# Substitutions in a minibinder against a Paenibacillus uliginis protein

The target was a copper amine oxidase N-terminal domain-containing protein from Paenibacillus uliginis, or possibly one domain of it.

Target sequence: MWGWGGNKRFALGVPRNSIDGIVYTPQRMQTPINVTINGELLTSSFPSIMSNSQITIPLKDTAKALRAELVITPSSSDTAKTLYTIKHNQTSASFRINQLQGEVNGKKVTLSSPPYITPGAIMIPVSLLKQMGLEVTWNSKLSELSISSK

Starting binder sequence: QNYYWREFKWIVEDEDGERWLLTAEVPIPEGVVIDEARRREIFRRVMRRVRRDNPKIRLRLLRLQ

Predicted structure:
């Protein structure tokens, strides 16, 4: 039998996630995690997220817990995005939203995932903090990320 | 017209009360005096750019650096 009338979902090549006739973007698994910074629980309205083995954390609350300085530098070019900088002790790290290239103390680094904006929060990959020289430890049993200045 | 690049810094605050250092390099014609009115104009231009590129972030001036 020609199977074309028997199951439109499969015969038309439409993804399984279009159950009601609306094609959905595939959802990634996102797991909220607990974060401690220098032994204290990070308190934020925006959860830190584990997705595809990549951890993103809220920039502003993280900087506050580290007593780091935040710098914003708008681009002079229409083709470049705003530069964000976090300064902790004598280390400066910079990034742009949705870009994998960042900088630490003037040297280019590749981020593990792109920084992004959600409503009310800028989310950064925890790899940026590792590249700044902070100690970062993941405990999979407790779903807990620990960040230490030393 | 000859220009030089001058760095400007402002302390700004977002709607959550978090402070940021806003920096920008701006071309200034030689011979132009940077008075208070000119500084406010420069701040407005820089903030227009920030808002355009970051429409979800609202910043207000706390002080000049």
């Amino acid at each position: 039998m020609w199977g074309w009338g028997g199951n439109k979902r499969f015969a038309l090549g439409v993804p399984r996630n279009s159950i009601d006739g609306i094609v959905y973007t595939p959802q990634r698994m996102q797991t909220p995690i607990n974060v401690t910074i220098n032994g204290e629980l990070l308190t934020s309205s925006f959860p830190s997220i584990m997705s595809n083995s990549q951890i993103t954390i809220p920039l502003k609350d993280t900087a506050k817990a580290l007593r780091a300085e935040l710098v914003i530098t708008p681009s002079s070019s229409d083709t470049a995005k705003t530069l964000y900088t976090i300064k902790h002790n004598q280390t400066s790290a910079s990034f742009r939203i949705n870009q994998l290239q960042g900088e630490v103390n003037g040297k280019k680094v590749t981020l593990s995932s792109p920084p992004y904006i959600t409503p009310g929060a800028i989310m950064i990959p925890v790899s940026l903090l590792k590249q700044m020289g902070l100690e970062v430890t993941w405990n999979s049993k407790l779903s807990e990320l620990s960040i230490s200045s030393k | 017209q000859n220009y030089y690049w001058r760095e400007f810094k402002w302390i700004v605050e977002d709607e959550d009360g978090e402070r940021w250092l806003l920096t920008a390099e701006v071309p200034i014609p030689e011979g132009v005096v940077i008075d208070e009115a000119r500084r406010r104009e420069i701040f407005r231009r820089v903030m227009r750019r920030v808002r355009r590129d970051n429409p979800k972030i609202r910043l207000r001036l706390l002080r000049l650096q």

All structures and binding effects described here were computed, not measured.

Trial 1. D16S, W20M and L21V together gave a predicted loss. In the starting design, the first parent, binder Asp16 formed a salt bridge with target Lys60, while Trp20, on the second strand, lay against target Lys60, Leu70, Ile72 and Tyr84. Neighboring Leu21 made backbone hydrogen bonds to target Leu70 and Ile72. The variant could not be placed reliably, perhaps because it gave up both a charge and a broad aromatic surface.

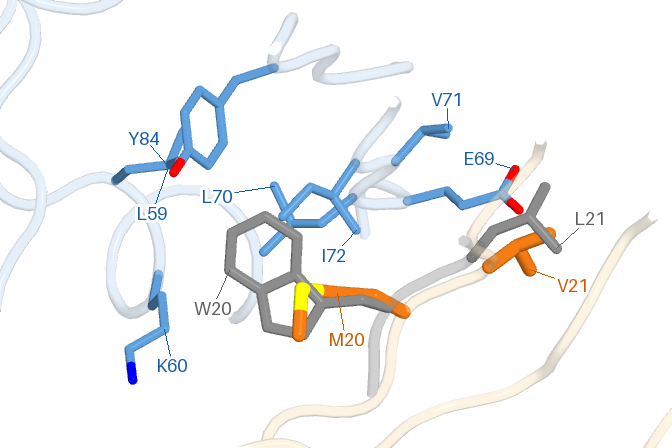
W20M and L21V overlaid on the parent's pose near target Lys60, Leu70 and Ile72, with old side chains gray, new ones orange and target residues blue. The close-ups each come from a single predicted structure, whose polar contacts are dashed; the text counts only contacts that most of the models share.

Trial 2. L21M, V50I and K56G produced a large predicted gain and were carried forward. Binder Met21 kept leucine's backbone pairing and its contact with target Val71. On the helix, Val50 had reached only target Pro74, whereas the longer Ile50 also met Ile72, and binder Ala24 now touched Pro74. Loop position 56 had no lasting target contact before or after. Better nonpolar packing was a plausible cause, although some contacts elsewhere lapsed and no substitution was isolated.

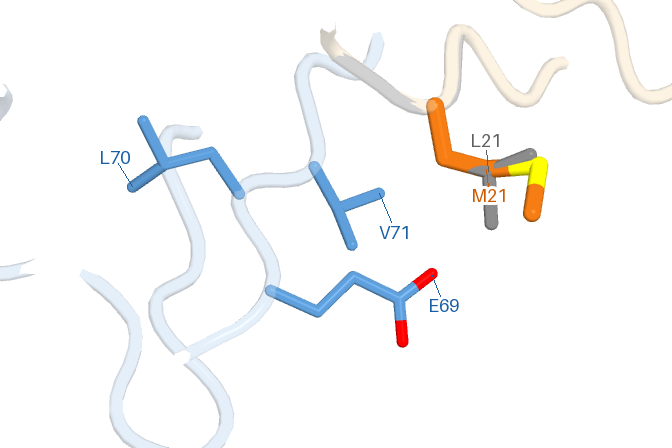
L21M beside target Glu69, Leu70 and Val71.

Trial 3. M21L, L22I, R49Q and I57A were computed to be strongly unfavorable. In the parent, binder Leu22 rested on target Ile72, the helix residue Arg49 lay against Pro74, and loop residue Ile57 only grazed Ile72. Position 21 merely regained its original leucine, so the other substitutions were likelier causes, but no dependable pose emerged to distinguish them.

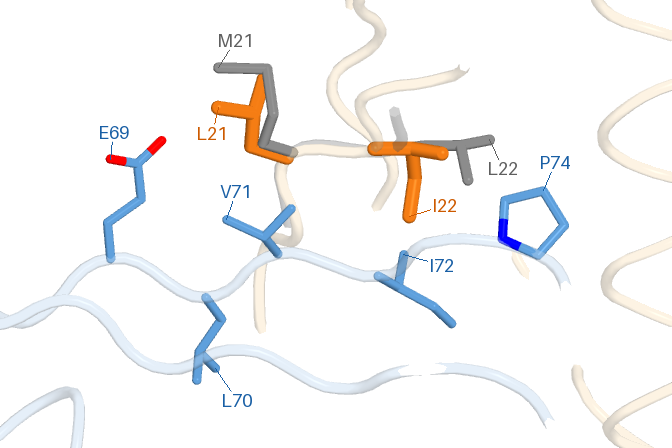
M21L and L22I overlaid on the parent's pose near target Leu70, Val71, Ile72 and Pro74.

Trial 4. R52S was expected to enhance affinity, and this variant became the parent. On the binder's helix, Arg52 had formed a salt bridge with target Asp78, whereas serine made no persistent contact. Adjacent Asp53 traded its hydrogen bond with target Ser75 for packing against Lys81 and hydrogen bonds to the backbone and side chain of Thr82. An exposed salt bridge often contributes little because water competes for both charges, and removing this one may have let Asp53 settle into a better position.

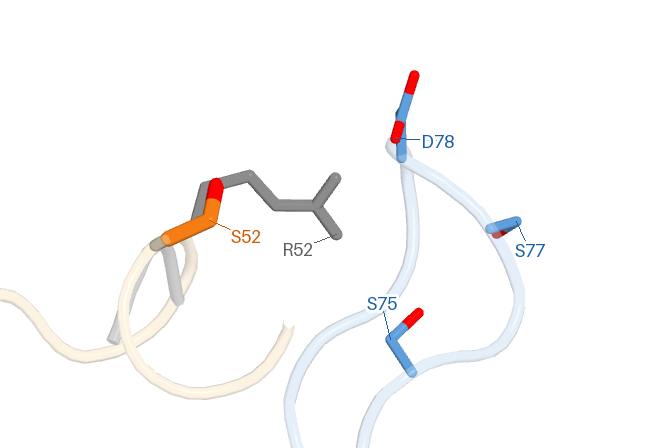
R52S near target Ser75, Ser77 and Asp78.

Trial 5. A predicted gain came from W10F, E18S, M21L and L22M, which all passed into the new parent. Binder position 10, on the first strand, stayed clear of the target. Ser18 gave up glutamate's salt bridge to target Lys64 and only brushed Lys60. Leu21 preserved the backbone pairing, Met22 replaced leucine against target Ile72, and binder Arg49 added a hydrogen bond to the backbone of target Ser76. These contacts did not clearly explain the gain.

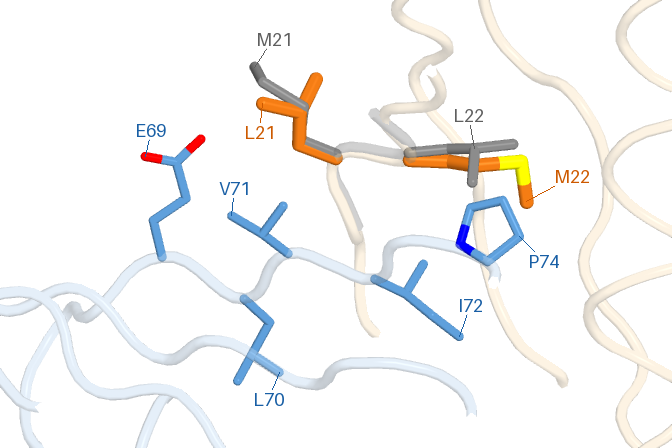
M21L and L22M alongside target Leu70, Val71, Ile72 and Pro74.

Trial 6. R49I, D53L and R58K were expected to reduce affinity sharply. Binder Arg49 had lain on target Pro74 while hydrogen bonding to the backbone of Ser75, Ser76 and Ser77, and Asp53 had bonded to Thr82. Arg58 had no regular partner on the target. Isoleucine and leucine side chains cannot form hydrogen bonds, which may be why no convincing complex was found.

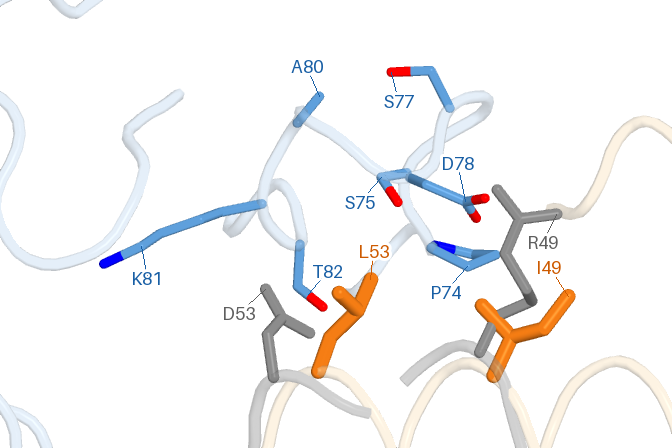
R49I and D53L overlaid on the parent's pose near target Pro74, Ser75, Ser77, Lys81 and Thr82.

Trial 7. I50M was computed to be unfavorable. Methionine kept isoleucine's contacts with target Ile72 and Pro74 and extended to Thr82. Binder Met22 picked up Pro74 and Asp53 formed a salt bridge with target Lys81, but binder Ala24 lost Pro74. The longer, more flexible side chain may have disturbed a snug fit, showing that added contacts need not improve a design.

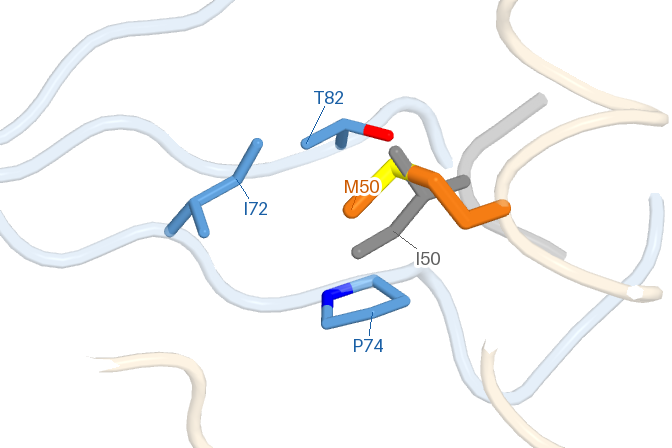
I50M among target Ile72, Pro74 and Thr82.

Trial 8. D14N alone caused a large predicted loss. Asp14, on the binder's first strand, had formed a salt bridge with target Lys60. Asparagine, similar in size but neutral, held no stable contact, and the binder adopted a different pose. Unlike the salt bridge removed in trial 4, this charge pair appeared to help fix the binder in place.

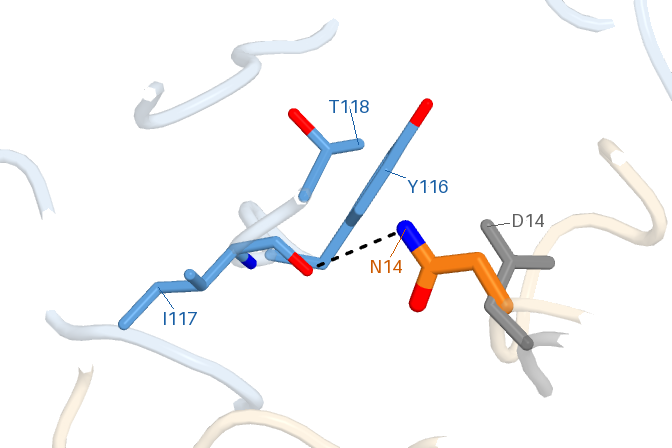
D14N near target Tyr116, Ile117 and Thr118, with the parent overlaid on the variant's pose.

Trial 9. The combination of R19F, R49Q and D53K was computed to be highly unfavorable, leaving the binder's placement uncertain. Binder Arg19, on the second strand, had only skimmed target Leu70. Glutamine at 49 probably could not match arginine's reach along the target's loop, while lysine at 53 would have brought a positive charge near target Lys81. Either could have contributed.

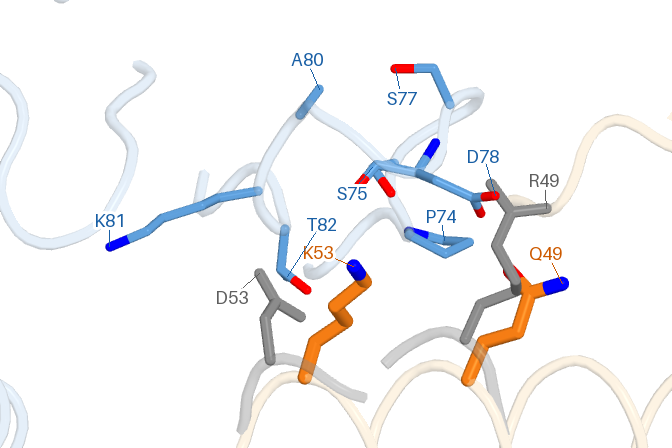
R49Q and D53K overlaid on the parent's pose near target Pro74, Ser75, Ser77, Lys81 and Thr82.

Trial 10. R49L was expected to reduce affinity greatly, and it yielded no reliable pose. Leucine could in principle cover target Pro74, but it had nothing to offer the backbone of Ser75, Ser76 and Ser77. This lone substitution suggested that binder Arg49 needed its hydrogen-bonding tip as well as its nonpolar stem, consistent with trials 3, 6 and 9.

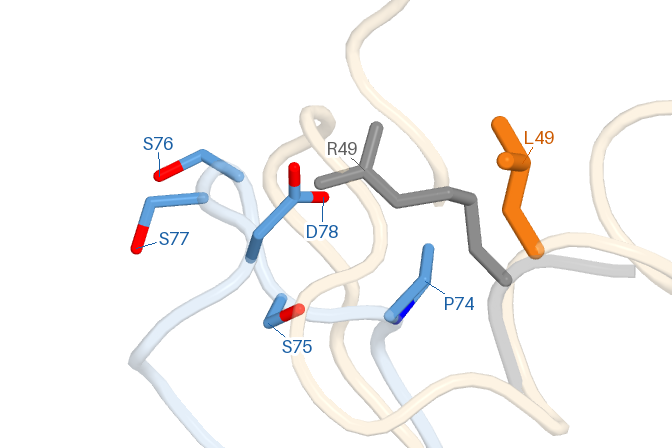
R49L overlaid on the parent's pose beside target Pro74, Ser75, Ser76, Ser77 and Asp78.

Trial 11. A large predicted loss followed W20E, L21P, I50Y and N54E. Binder Trp20 and Ile50 had covered the nonpolar surface around target Ile72, Leu21 had paired with the target's strand, and loop residue Asn54 had hydrogen bonded to target Thr82 and Tyr84. Glutamate at 20 would suit that surface poorly, and proline lacks the backbone NH used in strand pairing. With no trustworthy pose, these effects could not be separated.

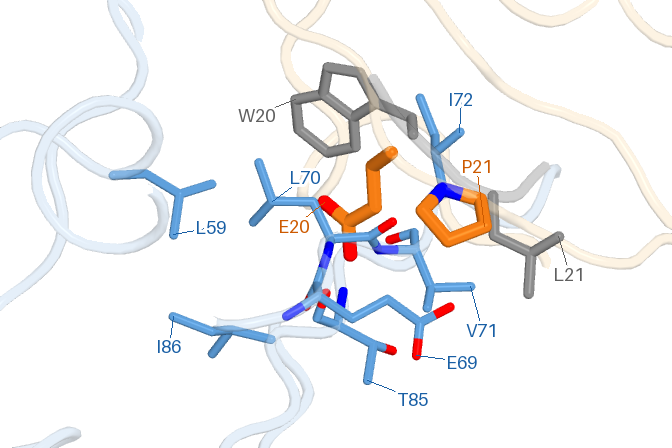
W20E and L21P overlaid on the parent's pose near target Leu59, Leu70, Val71 and Ile72.

Trial 12. R19K, V46A, I50E and L59I were computed to be very unfavorable. Binder Lys19 lost arginine's faint contact with target Leu70, Ala46 still touched Pro74 from the helix, and loop residue Ile59 drew back from Ile72. Glu50 abandoned target Ile72 and Pro74 to hydrogen bond with Thr82 and Tyr84, while binder Asn54 lost its bond to Thr82. The new polar contacts apparently did not repay the lost packing.

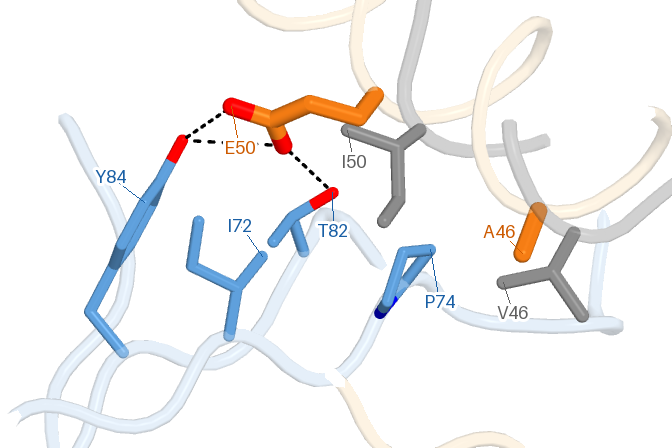
I50E and V46A near target Ile72, Pro74, Thr82 and Tyr84.

Trial 13. S18E, R39Y, S52K and D53H were expected to reduce affinity markedly. Binder Ser18 had scarcely reached target Lys60, and the helix residues Arg39 and Ser52 had no sustained target contacts. Of the replaced residues, only Asp53 was well engaged, with target Lys81 and Thr82. Its replacement was thus the leading suspect, though the modelled complex was too uncertain to confirm this.

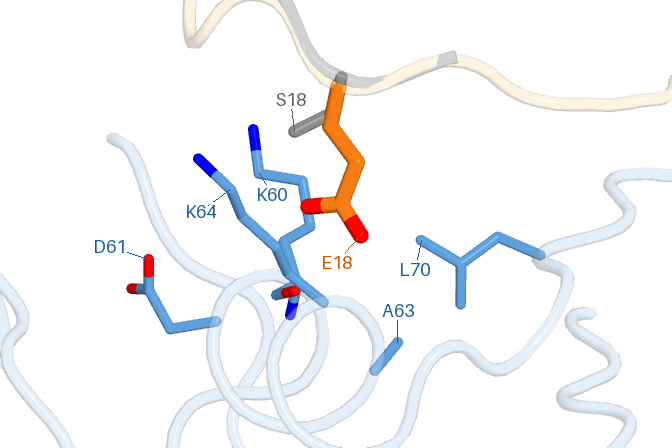
S18E overlaid on the parent's pose near target Lys60, Asp61 and Lys64.

Trial 14. I50F brought a large predicted loss. Like methionine, phenylalanine touched target Thr82 as well as Ile72 and Pro74, and binder Ala24 again lost Pro74. This time binder Met22 also shifted from Ile72 to Pro74, and Trp20 exchanged target Val71 for Leu59. The rigid ring probably crowded the space that isoleucine had filled, displacing the neighboring binder strand.

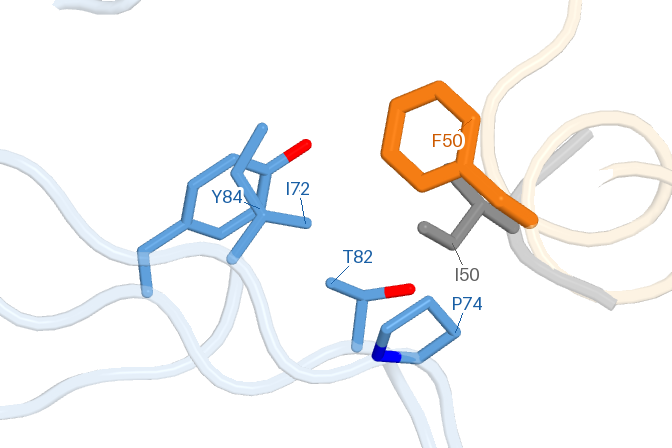
I50F among target Ile72, Pro74, Thr82 and Tyr84.

Trial 15. M22I was expected to reduce affinity. On the binder's second strand, Met22 had sat against target Ile72, whereas isoleucine made only glancing contact with Ile72 and Pro74. Binder Trp20 again moved from target Val71 to Leu59. Branching close to the backbone may have denied isoleucine the reach that both methionine and leucine had at this position.

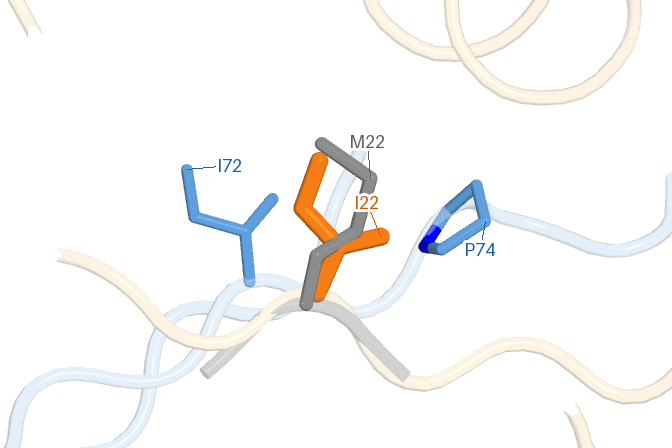
M22I beside target Ile72 and Pro74.

Trial 16. W20T, L21H, R49N and I57V together proved strongly unfavorable in the computation, which gave no credible pose. Threonine was far too small to replace binder Trp20 around target Leu70, Ile72 and Tyr84, and asparagine was probably too short to mimic Arg49 along the target's loop. Histidine put a polar ring where Leu21 had met target Val71. Binder Ile57 had been only marginally involved.

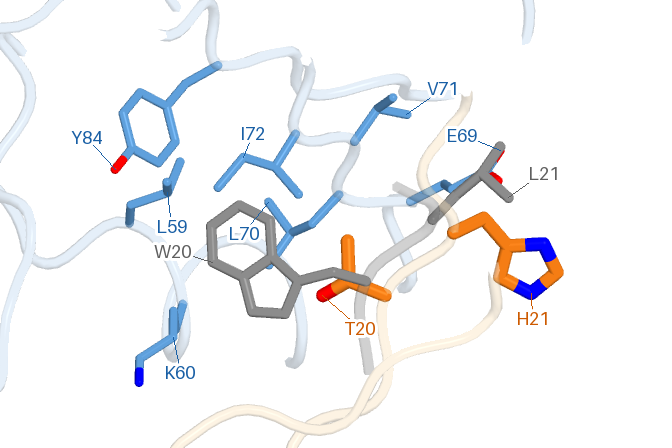
W20T and L21H overlaid on the parent's pose near target Lys60, Leu70, Val71, Ile72 and Tyr84.

Trial 17. W20Y resulted in a large predicted loss, with no well-defined complex. In the parent, binder Trp20 spanned target Lys60, Leu70, Val71, Ile72, Tyr84 and Ile122. Tyrosine remained aromatic but had a smaller ring and a polar hydroxyl. Since nothing else changed, the size and shape of tryptophan's fused rings seemed to matter, in line with every other replacement here.

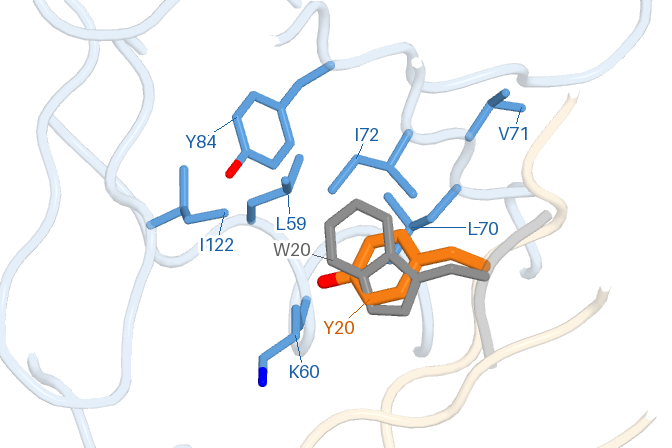
W20Y overlaid on the parent's pose among target Lys60, Leu70, Ile72, Tyr84 and Ile122.

Trial 18. W20G, M22V and D53Q were expected to reduce affinity severely. Glycine removed the binder's broadest packing side chain, valine offered less reach than Met22 toward target Ile72, and glutamine removed Asp53's charge beside target Lys81 and Thr82. No secure placement was found, and after trial 17 the loss of tryptophan seemed a sufficient explanation.

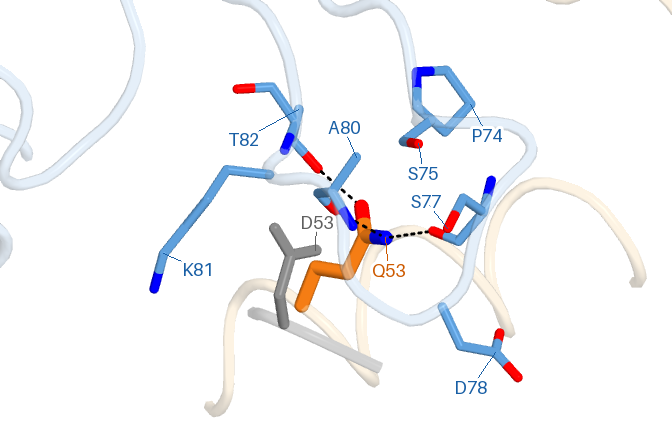
D53Q overlaid on the parent's pose near target Ala80, Lys81 and Thr82.

Trial 19. D16E, W20M, D53E and N54L led to a large predicted loss and an unresolved pose. The glutamates kept their charge but lengthened binder side chains that had met target Lys60 and Thr82, respectively. Leucine could not reproduce Asn54's hydrogen bonds to target Thr82 and Tyr84. Because tryptophan was replaced too, the trial said little about whether those changes were tolerable alone.

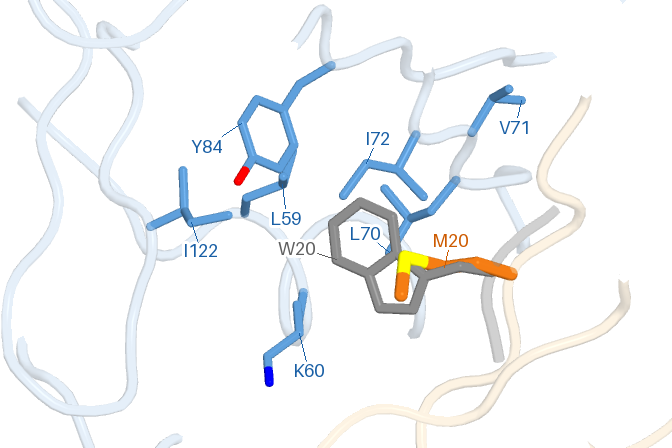
W20M overlaid on the parent's pose among target Lys60, Leu70, Ile72, Tyr84 and Ile122.

The best design overall came from trial 5. It differed from the start by W10F, E18S, L22M, V50I, R52S and K56G, and showed a large predicted gain over it, with a confidently modelled interface.

Final binder sequence: QNYYWREFKFIVEDEDGSRWLMTAEVPIPEGVVIDEARRREIFRRVMRRIRSDNPGIRLRLLRLQ

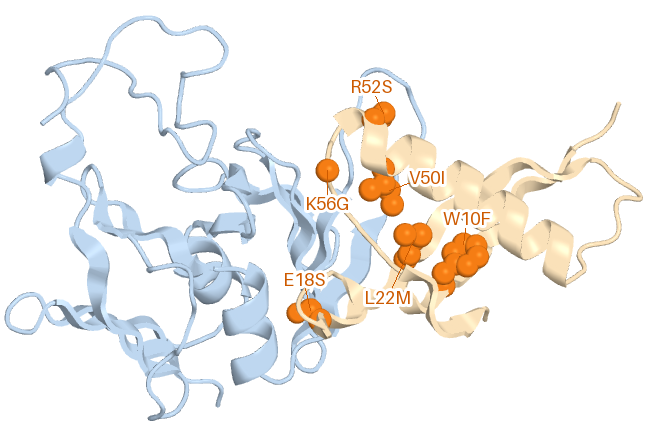
The final complex, with the target pale blue, the binder pale orange and side chains that differ from the start as orange spheres.

The predictions favored a binder strand paired with the backbone of target Leu70 and Ile72 through positions 21 and 23, with close nonpolar packing around it. That meant tryptophan at binder position 20, leucine or methionine at 21, methionine over isoleucine at 22, and isoleucine at 50 against target Ile72 and Pro74. Binder Ala24, Val46 and Leu59 completed this surface.

Around that core, the favored design set binder Asp14 and Asp16 against target Lys60, Arg49 along the backbone of target Ser75 to Ser77, Asp53 against target Thr82, and Asn54 against Thr82 and Tyr84. Single substitutions supported Asp14 and Arg49, whereas Asp16, Asp53 and Asn54 were only changed alongside other residues. At position 52, serine was preferred to arginine despite the lost salt bridge.

The predictions argued against shrinking Trp20, neutralizing Asp14, replacing Arg49, or putting a longer, bulkier or charged side chain in place of Ile50.